# Binder substitutions against D-psicose 3-epimerase

The target was D-psicose 3-epimerase from Coriobacteriia.

Target sequence: MAVPELSLMNINHRYYSIETFFKAAVEAGYRNIELWTGSMHLYVDCHEHDSVDKIRDLAAQYGIKIVCVCPEQNNPKPWNVAVRGEAGQKRILSYFKNVIDVAVELGAPQILVTSGWAYLDEPAEDAWARSVAMLRSVCDYADSCGIRVALEALQPSESVLVNTAQDVAHILADVDRPNLKACIDFGAMEVAGDTIDGYFEVLGEKIVHTHFVDVGGGTTHLAWGDGERDMRADLEALMRHGYTGYVSAETCDGRYYQDPSKATTQVIEMYRRVTAEMEAE

Starting minibinder sequence: SYEEIVQQLIDLLRRLVAAPGGSDDDADYYRLQYLYSEGLIYLTPDQREEVNQLTIQLVFKNERYDALFRK

Folding the sequences together gives this model.
């Protein structure tokens, strides 16, 4: 079975130019990226989005494939999938339509979404219902554009709605759209006490993407090697289930922002070493 | 008004960047979180560029603020 291909998200370079990110990715040997819509890299809001021309040109210049678009969508960013109020809901839907348009224009096959978050003064089931309704609308627009929508769990500190593999399966069932799929975020998975095998047990072929990060000492979204996860064991678990998506490195812990290229280089060097060892056996 | 939120956001960022160490006051942190969340979509392109540059300066002075912008 083929080893899942590595991808790199630009979020670790959030305080550097997008050109710096692409140069660092190419110099380290990455061929695939996941584009996070950070304000400095590609601004998107409910009214408009930056032209994709610069990113498209950089990707073409370096022979890089854009494999997913990951919008800003966590508090305190204003893009809450579970937003209250008709006016807010119109803005959020417009925002995600703009994200989908960016994905189409960049040739990315999918976008990354979450459930959004509940307000502290409301029952979680009310936010769940709003999340389901919004995700249906987002998925319907994405489907009309040929775009998959991959949903990931969040940590409890980010949202109380979808934390576990069972929660992901539950909200996918409630939304009930053929283009809604799942992403395994390794940070959220670890915090929930879930496993790769457990995710595949409840989601199976709906798992189409992964946010591939190390975890250790209560900290998630680490560069591989800085935590306690076993990269080889995790790659083998994905392969046992026939996973054919990307392993997308979402390294973004606060320890890396002053020298993000060191972390992104560390990740691909470990990936190459681990995959070479796997092939030799 | 949204103009007032945007001006308060920019003014707060300028003050925090000018402060030695970028301020460790929790009130400043949560006020920045509120103003950023409420004001982001009302920034003009020029204001957004200024906010971006001030954000970079602030985070490099005081790493606590990274948590507001890395998600």
């Amino acid at each position: 079975m083929a080893v899942p291909e590595l991808s790199l998200m630009n979020i670790n370079h959030r305080y550097y130019s997008i050109e710096t990110f692409f140069k660092a990715a190419v110099e380290a040997g990455y061929r695939n990226i996941e584009l996070w819509t950070g304000s400095m890299h590609l601004y998107v809001d409910c009214h408009e989005h930056d032209s994709v021309d610069k990113i498209r040109d950089l990707a073409a210049q370096y022979g890089i494939k854009i494999v997913c678009v990951c919008p800003e969508q966590n508090n305190p960013k204003p893009w809450n999938v579970a937003v209250r109020g008709e006016a807010g809901q119109k803005r959020i839907l417009s925002y995600f339509k703009n994200v989908i348009d960016v994905a189409v224009e960049l040739g990315a096959p999918q976008i990354l979404v979450t459930s959004g978050w509940a307000y502290l003064d409301e029952p979680a089931e009310d936010a769940w219902a709003r999340s389901v309704a919004m995700l249906r609308s987002v998925c319907d627009y994405a489907d009309s554009c040929g775009i998959r929508v991959a949903l990931e769990a969040l940590q409890p500190s980010e949202s109380v709605l979808v934390n576990t593999a069972q929660d992901v399966a539950h909200i996918l069932a409630d939304v009930d759209r053929p283009n809604l799929k799942a992403c395994i975020d390794f940070g959220a998975m670890e915090v929930a006490g879930d496993t790769i095998d457990g995710y595949f047990e409840v989601l199976g072929e709906k798992i189409v993407h992964t946010h591939f990060v190390d975890v250790g000492g209560g900290t998630t979204h680490l560069a591989w090697g800085d935590g306690e996860r076993d990269m080889r064991a995790d790659l083998e678990a994905l392969m046992r289930h026939g996973y054919t998506g990307y392993v997308s490195a979402e390294t973004c812990d606060g320890r890396y922002y002053q020298d993000p290229s060191k972390a992104t280089t560390q990740v691909i060097e470990m990936y190459r070493r681990v995959t070479a060892e796997m092939e030799a056996e | 008004s949204y103009e007032e939120i945007v001006q308060q956001l920019i003014d707060l960022l300028r003050r925090l960047v000018a402060a030695p160490g970028g301020s460790d006051d929790d009130a400043d942190y949560y006020r920045l979180q509120y103003l950023y969340s409420e004001g982001l979509i009302y920034l003009t392109p020029d204001q957004r560029e200024e906010v971006n540059q001030l954000t970079i300066q602030l985070v490099f002075k005081n790493e606590r603020y990274d948590a507001l912008f890395r998600k």

Every structure and every gain, loss or tie described here was computed, not measured.

## 1. p.Leu40Tyr

Binder Leu40, in helix 2, rested against target Pro78. Substituting tyrosine brought a large decline in predicted binding, and the mutant was dropped. Tyr40 touched target Tyr43 and hydrogen-bonded to target Ser39, while binder Ser37 lost its hydrogen bond to the target Pro76 backbone. The larger ring may have shifted the helix.

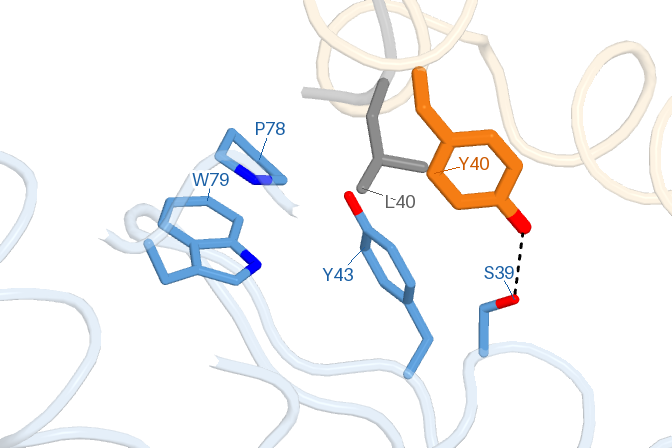
p.Leu40Tyr (old side chain gray, new orange) with target Ser39, Tyr43, Pro78 and Trp79 (blue). Throughout, dashed lines are the polar contacts of just the one model drawn; a bond that most other predictions lack is treated as absent in the text.

## 2. p.Asn52Phe and p.Lys71Leu

Binder Asn52, in helix 3, hydrogen-bonded to target Ser39 and touched Met40; the terminal Lys71 grazed target residues including Glu72 and Glu158. For this mutant, predicted binding was far lower, and it was discarded. No reliable complex emerged. Losing either the hydrogen bond or the positive charge could have been responsible.

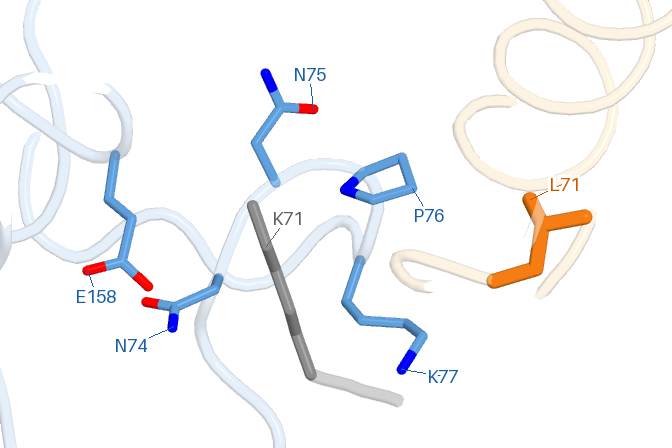
p.Lys71Leu, overlaid on the earlier pose, with target Asn74, Lys77 and Glu158.

## 3. p.Gln33Val

Binder Gln33, in helix 2, lay against target Pro76. Compared with the best design so far, the mutant had lower predicted affinity and was set aside. Valine still reached Pro76, but binder Ser37 no longer nestled against it. A short, β-branched side chain may have suited this helical position poorly.

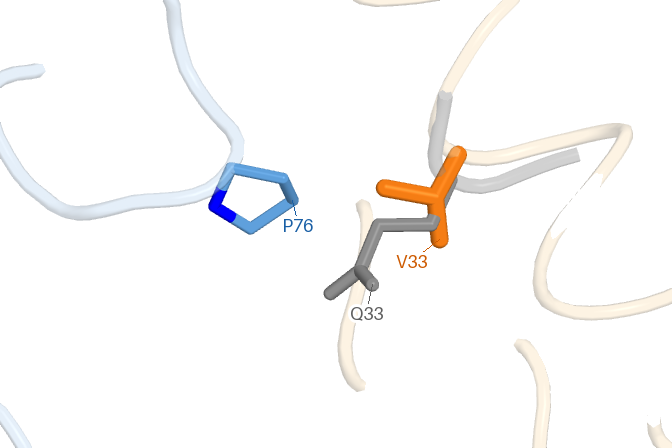
p.Gln33Val with target Pro76.

## 4. p.Phe60Leu and p.Asp66Glu

Binder Phe60, in helix 3, touched target Tyr15, Tyr16, Tyr257 and Gln258. Binder Asp66, in helix 4, formed a salt bridge with target Arg14 and a hydrogen bond with Tyr15. These substitutions severely impaired predicted binding and were rejected. The model could not place the mutant with confidence. Although both were conservative, aromatic surface or the carboxylate's exact reach may have mattered.

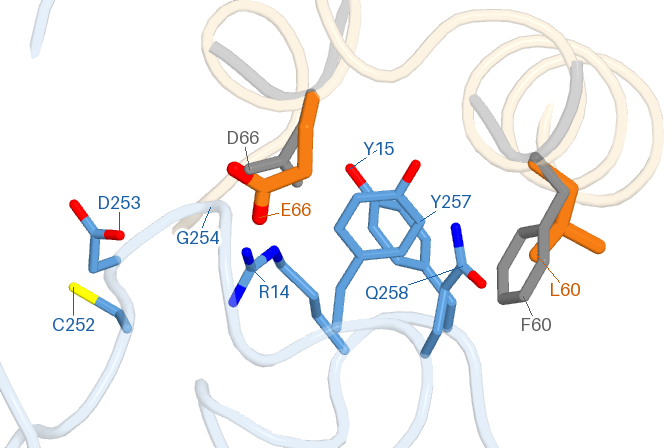
p.Phe60Leu and p.Asp66Glu, overlaid on the earlier pose, with target Arg14, Tyr15, Tyr257 and Gln258.

## 5. p.Tyr36Gly and p.Arg48Leu

Binder Tyr36, in helix 2, leaned on target Lys77, and binder Arg48, in helix 3, on target Tyr43. The mutant was predicted to lose much of its affinity and was abandoned. Its placement was uncertain. Both original pairings set a cationic side chain beside an aromatic ring, often a favorable arrangement, and glycine might also have loosened the helix.

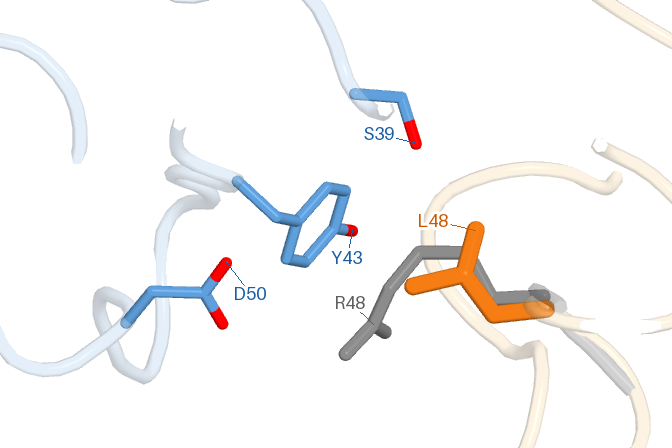
p.Arg48Leu, overlaid on the earlier pose, with target Ser39, Tyr43 and Asp50.

## 6. p.Asp66Asn and p.Phe69Leu

In binder helix 4, Asp66 paired with target Arg14, and both it and Phe69 touched target Tyr15. The predicted result was a steep decline in binding, so neither substitution was kept. No dependable binding mode was found. Asparagine cannot form a salt bridge and leucine lacks a ring; either loss could have contributed.

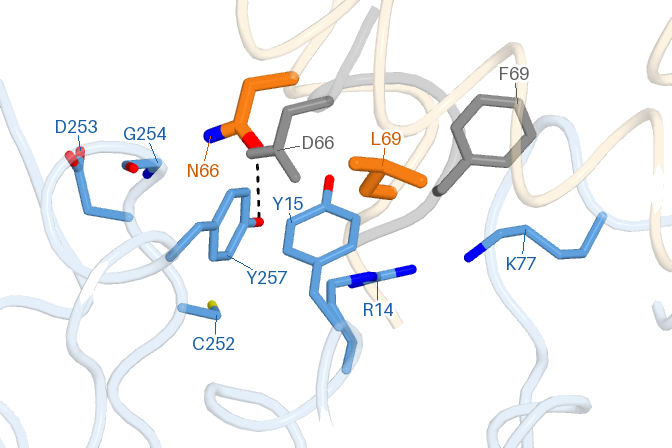
p.Asp66Asn and p.Phe69Leu with target Arg14, Tyr15 and Tyr257.

## 7. p.Lys71Arg

Binder Lys71, in the terminal loop, only brushed target Ile11, Trp36, Glu72, Asn74, Lys77 and Glu158. With arginine, predicted binding was higher, and this mutant became the best design so far. Arg71 formed salt bridges with target Glu152, Glu158, Asp185 and Glu250, plus a backbone hydrogen bond with target Lys77. Its longer reach and broad guanidinium group probably engaged the acidic pocket better than lysine's single amine.

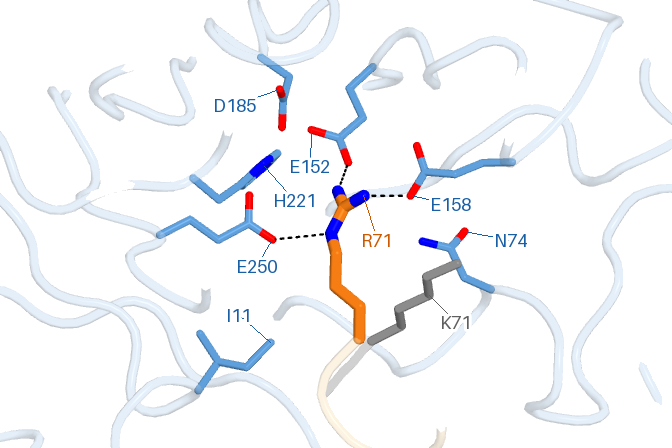
p.Lys71Arg with target Glu152, Glu158, Asp185 and Glu250.

## 8. p.Asp66Asn and p.Leu68Ala

Binder Asp66 bridged to target Arg14, while Leu68, also in helix 4, skimmed target Pro76 and Lys77. Predicted affinity fell far below that of the best design so far, and the mutant was discarded. It could not be positioned reliably. The recurring loss of Asp66 made that residue a likely cause, although it was never changed alone.

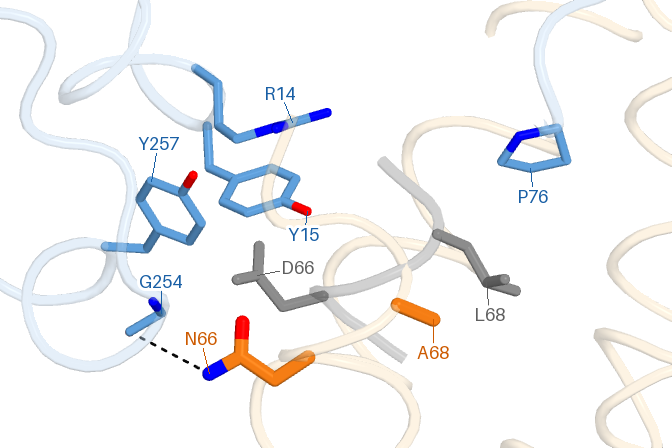
p.Asp66Asn and p.Leu68Ala with target Arg14, Tyr15 and Pro76.

## 9. p.Gln33Lys and p.Ile41Met

In binder helix 2, Gln33 touched target Pro76, and Ile41 touched target Cys46 and Trp79. Together the substitutions improved predicted binding, and both were carried forward. Lys33 stayed against Pro76 and Met41 against Trp79, while binder Glu63 traded contact with target Tyr257 for a hydrogen bond to Gln258. Flexible, unbranched side chains may have fitted these rings better, but the credit could not be divided.

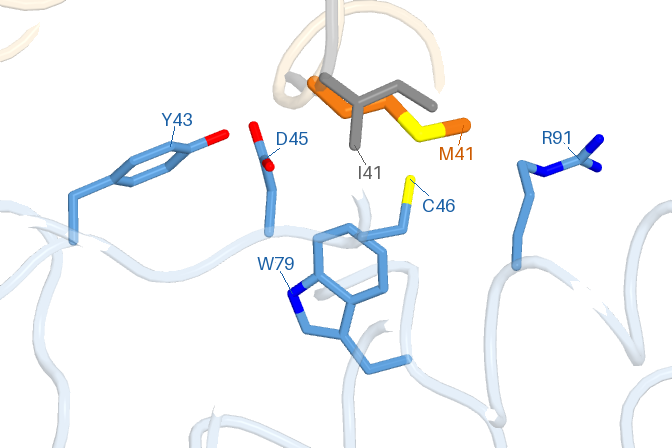
p.Ile41Met with target Cys46, Trp79 and Arg91.

## 10. p.Ala19Ser and p.Leu40Tyr

Binder Ala19 sat in a loop without lasting target contact, and Leu40 now only grazed target Tyr43 and Pro78. The mutant was predicted to lose affinity and was not kept. Ser19 made no stable contact. Tyr40 hydrogen-bonded to target Ser39 while binder Asn52 lost its own bond there, suggesting competition for the same partner.

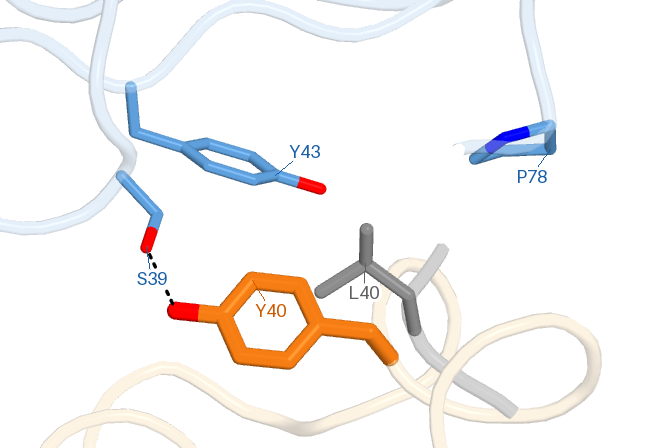
p.Leu40Tyr with target Ser39, Tyr43 and Pro78.

## 11. p.Asp24Asn and p.Leu40Tyr

Binder Asp24, another loop residue, had no persistent target partner; Leu40 lightly touched target Tyr43 and Pro78. The outcome for predicted binding was a large decline, and the mutant was dropped. Asn24 gained no partner, Tyr40 again bonded to target Ser39, and binder Glu63 lost its bond to target Gln258. This tyrosine arrangement may have been unfavorable, though an effect of Asn24 could not be excluded.

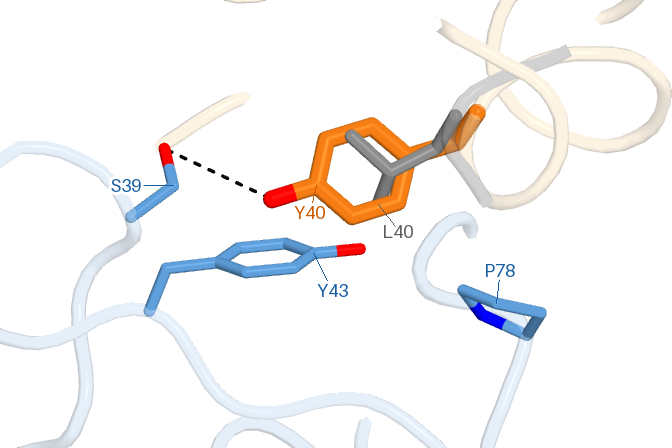
p.Leu40Tyr beside target Ser39, Tyr43 and Pro78.

## 12. p.Gly21Asn and p.Pro45Lys

Neither binder Gly21, in a loop, nor Pro45, in helix 3, engaged the target consistently. Predicted binding held roughly steady, and the best design so far was retained. The new side chains also stayed out of the interface, which probably explained the tolerance.

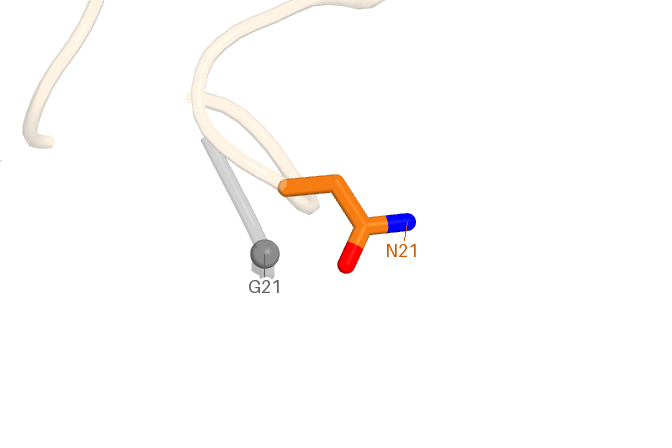
p.Gly21Asn, with no target residue near enough to draw.

## 13. p.Leu40Tyr and p.Thr55Ile

Binder Leu40 brushed target Tyr43 and Pro78, and Thr55, in helix 3, met target Met40. Predicted affinity was higher than for the best design so far, and both substitutions were adopted. Tyr40 now lay against target Tyr43, Lys77, Pro78 and Trp79 without bonding to Ser39. Ile55 offered target Met40 a fully nonpolar partner. Better hydrophobic packing at either site could have explained the gain.

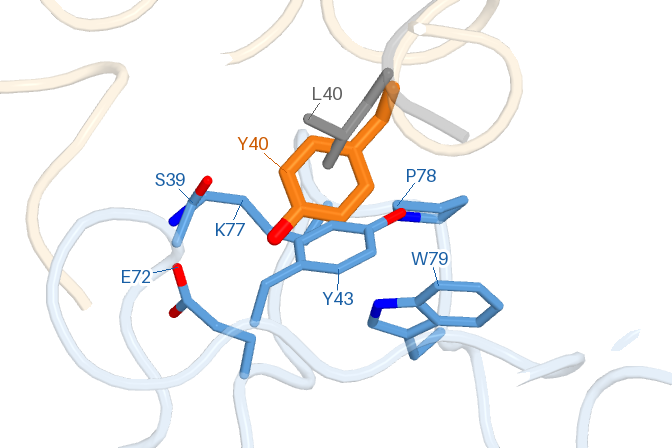
p.Leu40Tyr with target Tyr43, Lys77, Pro78 and Trp79.

## 14. p.Tyr40Ile and p.Glu63Pro

Binder Tyr40 spanned target Tyr43, Lys77, Pro78 and Trp79; binder Glu63, early in helix 4, hydrogen-bonded to target Gln258. The substitutions hardly moved predicted binding and were not adopted. Ile40 touched only Pro78, and Pro63 merely grazed target Tyr257 and Gln258. The lost contacts seemed dispensable, and proline is often tolerated near the start of a helix.

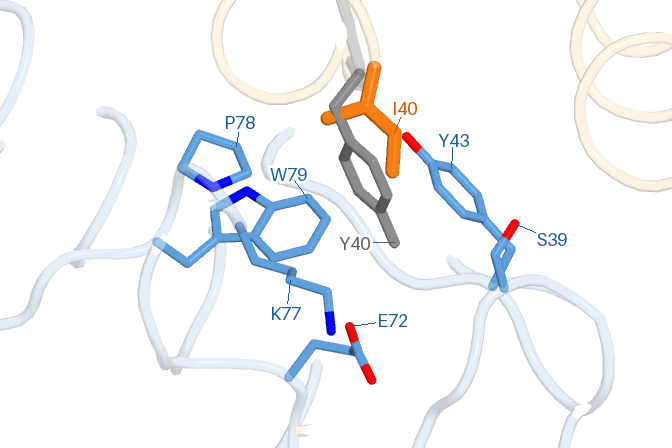
p.Tyr40Ile with target Tyr43, Lys77, Pro78 and Trp79.

## 15. p.Phe69Tyr

Binder Phe69, in helix 4, rested on target Tyr15. The tyrosine mutant was predicted to lose affinity and was rejected. Tyr69 kept that contact, reached target Arg14 and made a backbone hydrogen bond with target Lys77, while binder Glu63 lost its bond to target Gln258. These contacts did not readily explain the decline; burying the hydroxyl may have carried a cost.

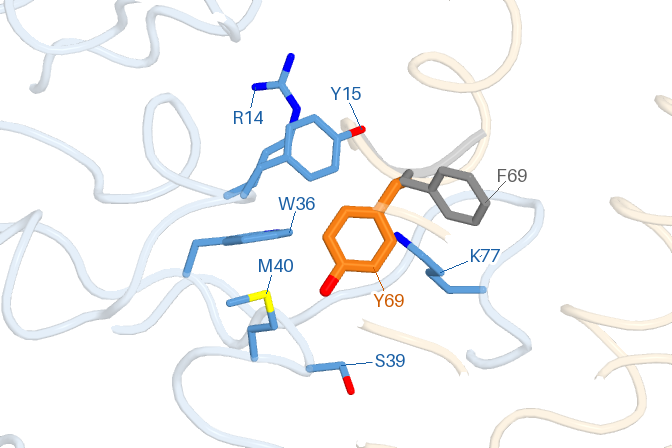
p.Phe69Tyr with target Arg14, Tyr15 and Lys77.

## 16. p.Tyr40Ile

Binder Tyr40, which touched target Tyr43, Lys77, Pro78 and Trp79, was this time replaced alone. Predicted binding was essentially unchanged, and tyrosine was retained. Ile40 contacted only Pro78, so the ring's wider coverage apparently added little. This hinted that binder Ile55 contributed to the gain in mutant 13, although p.Thr55Ile was never tested by itself.

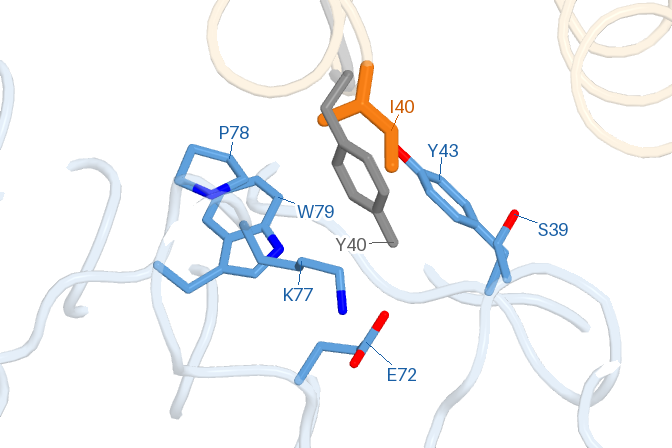
p.Tyr40Ile beside target Tyr43, Lys77, Pro78 and Trp79.

## The final design

Mutant 13 was the best overall, carrying p.Gln33Lys, p.Leu40Tyr, p.Ile41Met, p.Thr55Ile and p.Lys71Arg. Its interface was modelled with confidence, and its predicted binding far exceeded that of the starting design.

Final sequence: SYEEIVQQLIDLLRRLVAAPGGSDDDADYYRLKYLYSEGYMYLTPDQREEVNQLIIQLVFKNERYDALFRR

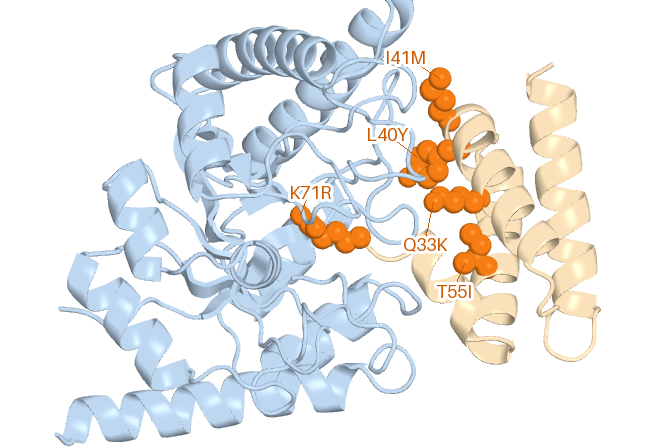
The final complex, with the target pale blue, the binder pale orange and the substituted side chains as orange spheres.

## What the predictions favored

The clearest preference was for arginine at binder position 71, which in the final model paired with target Glu152, Glu158 and Glu250. Around target Arg14, Tyr15 and Tyr257, the predictions favored keeping binder Asp66, Phe60 and Phe69. Along target Pro76 to Trp79, they favored binder Lys33 together with Met41, alongside the original Tyr36 and Ser37. Near target Ser39, Met40 and Tyr43, the best design kept polar Asn52 and cationic Arg48 and added nonpolar Ile55. With Ile55 present, binder position 40 accepted tyrosine or isoleucine.

The predictions disfavored binder Val33, Tyr69, and Tyr40 with Thr55 still present, where the tyrosine bonded to target Ser39. Replacing binder Asp66, Phe60, Asn52, Tyr36 or Arg48 also looked risky, although that evidence came only from paired substitutions.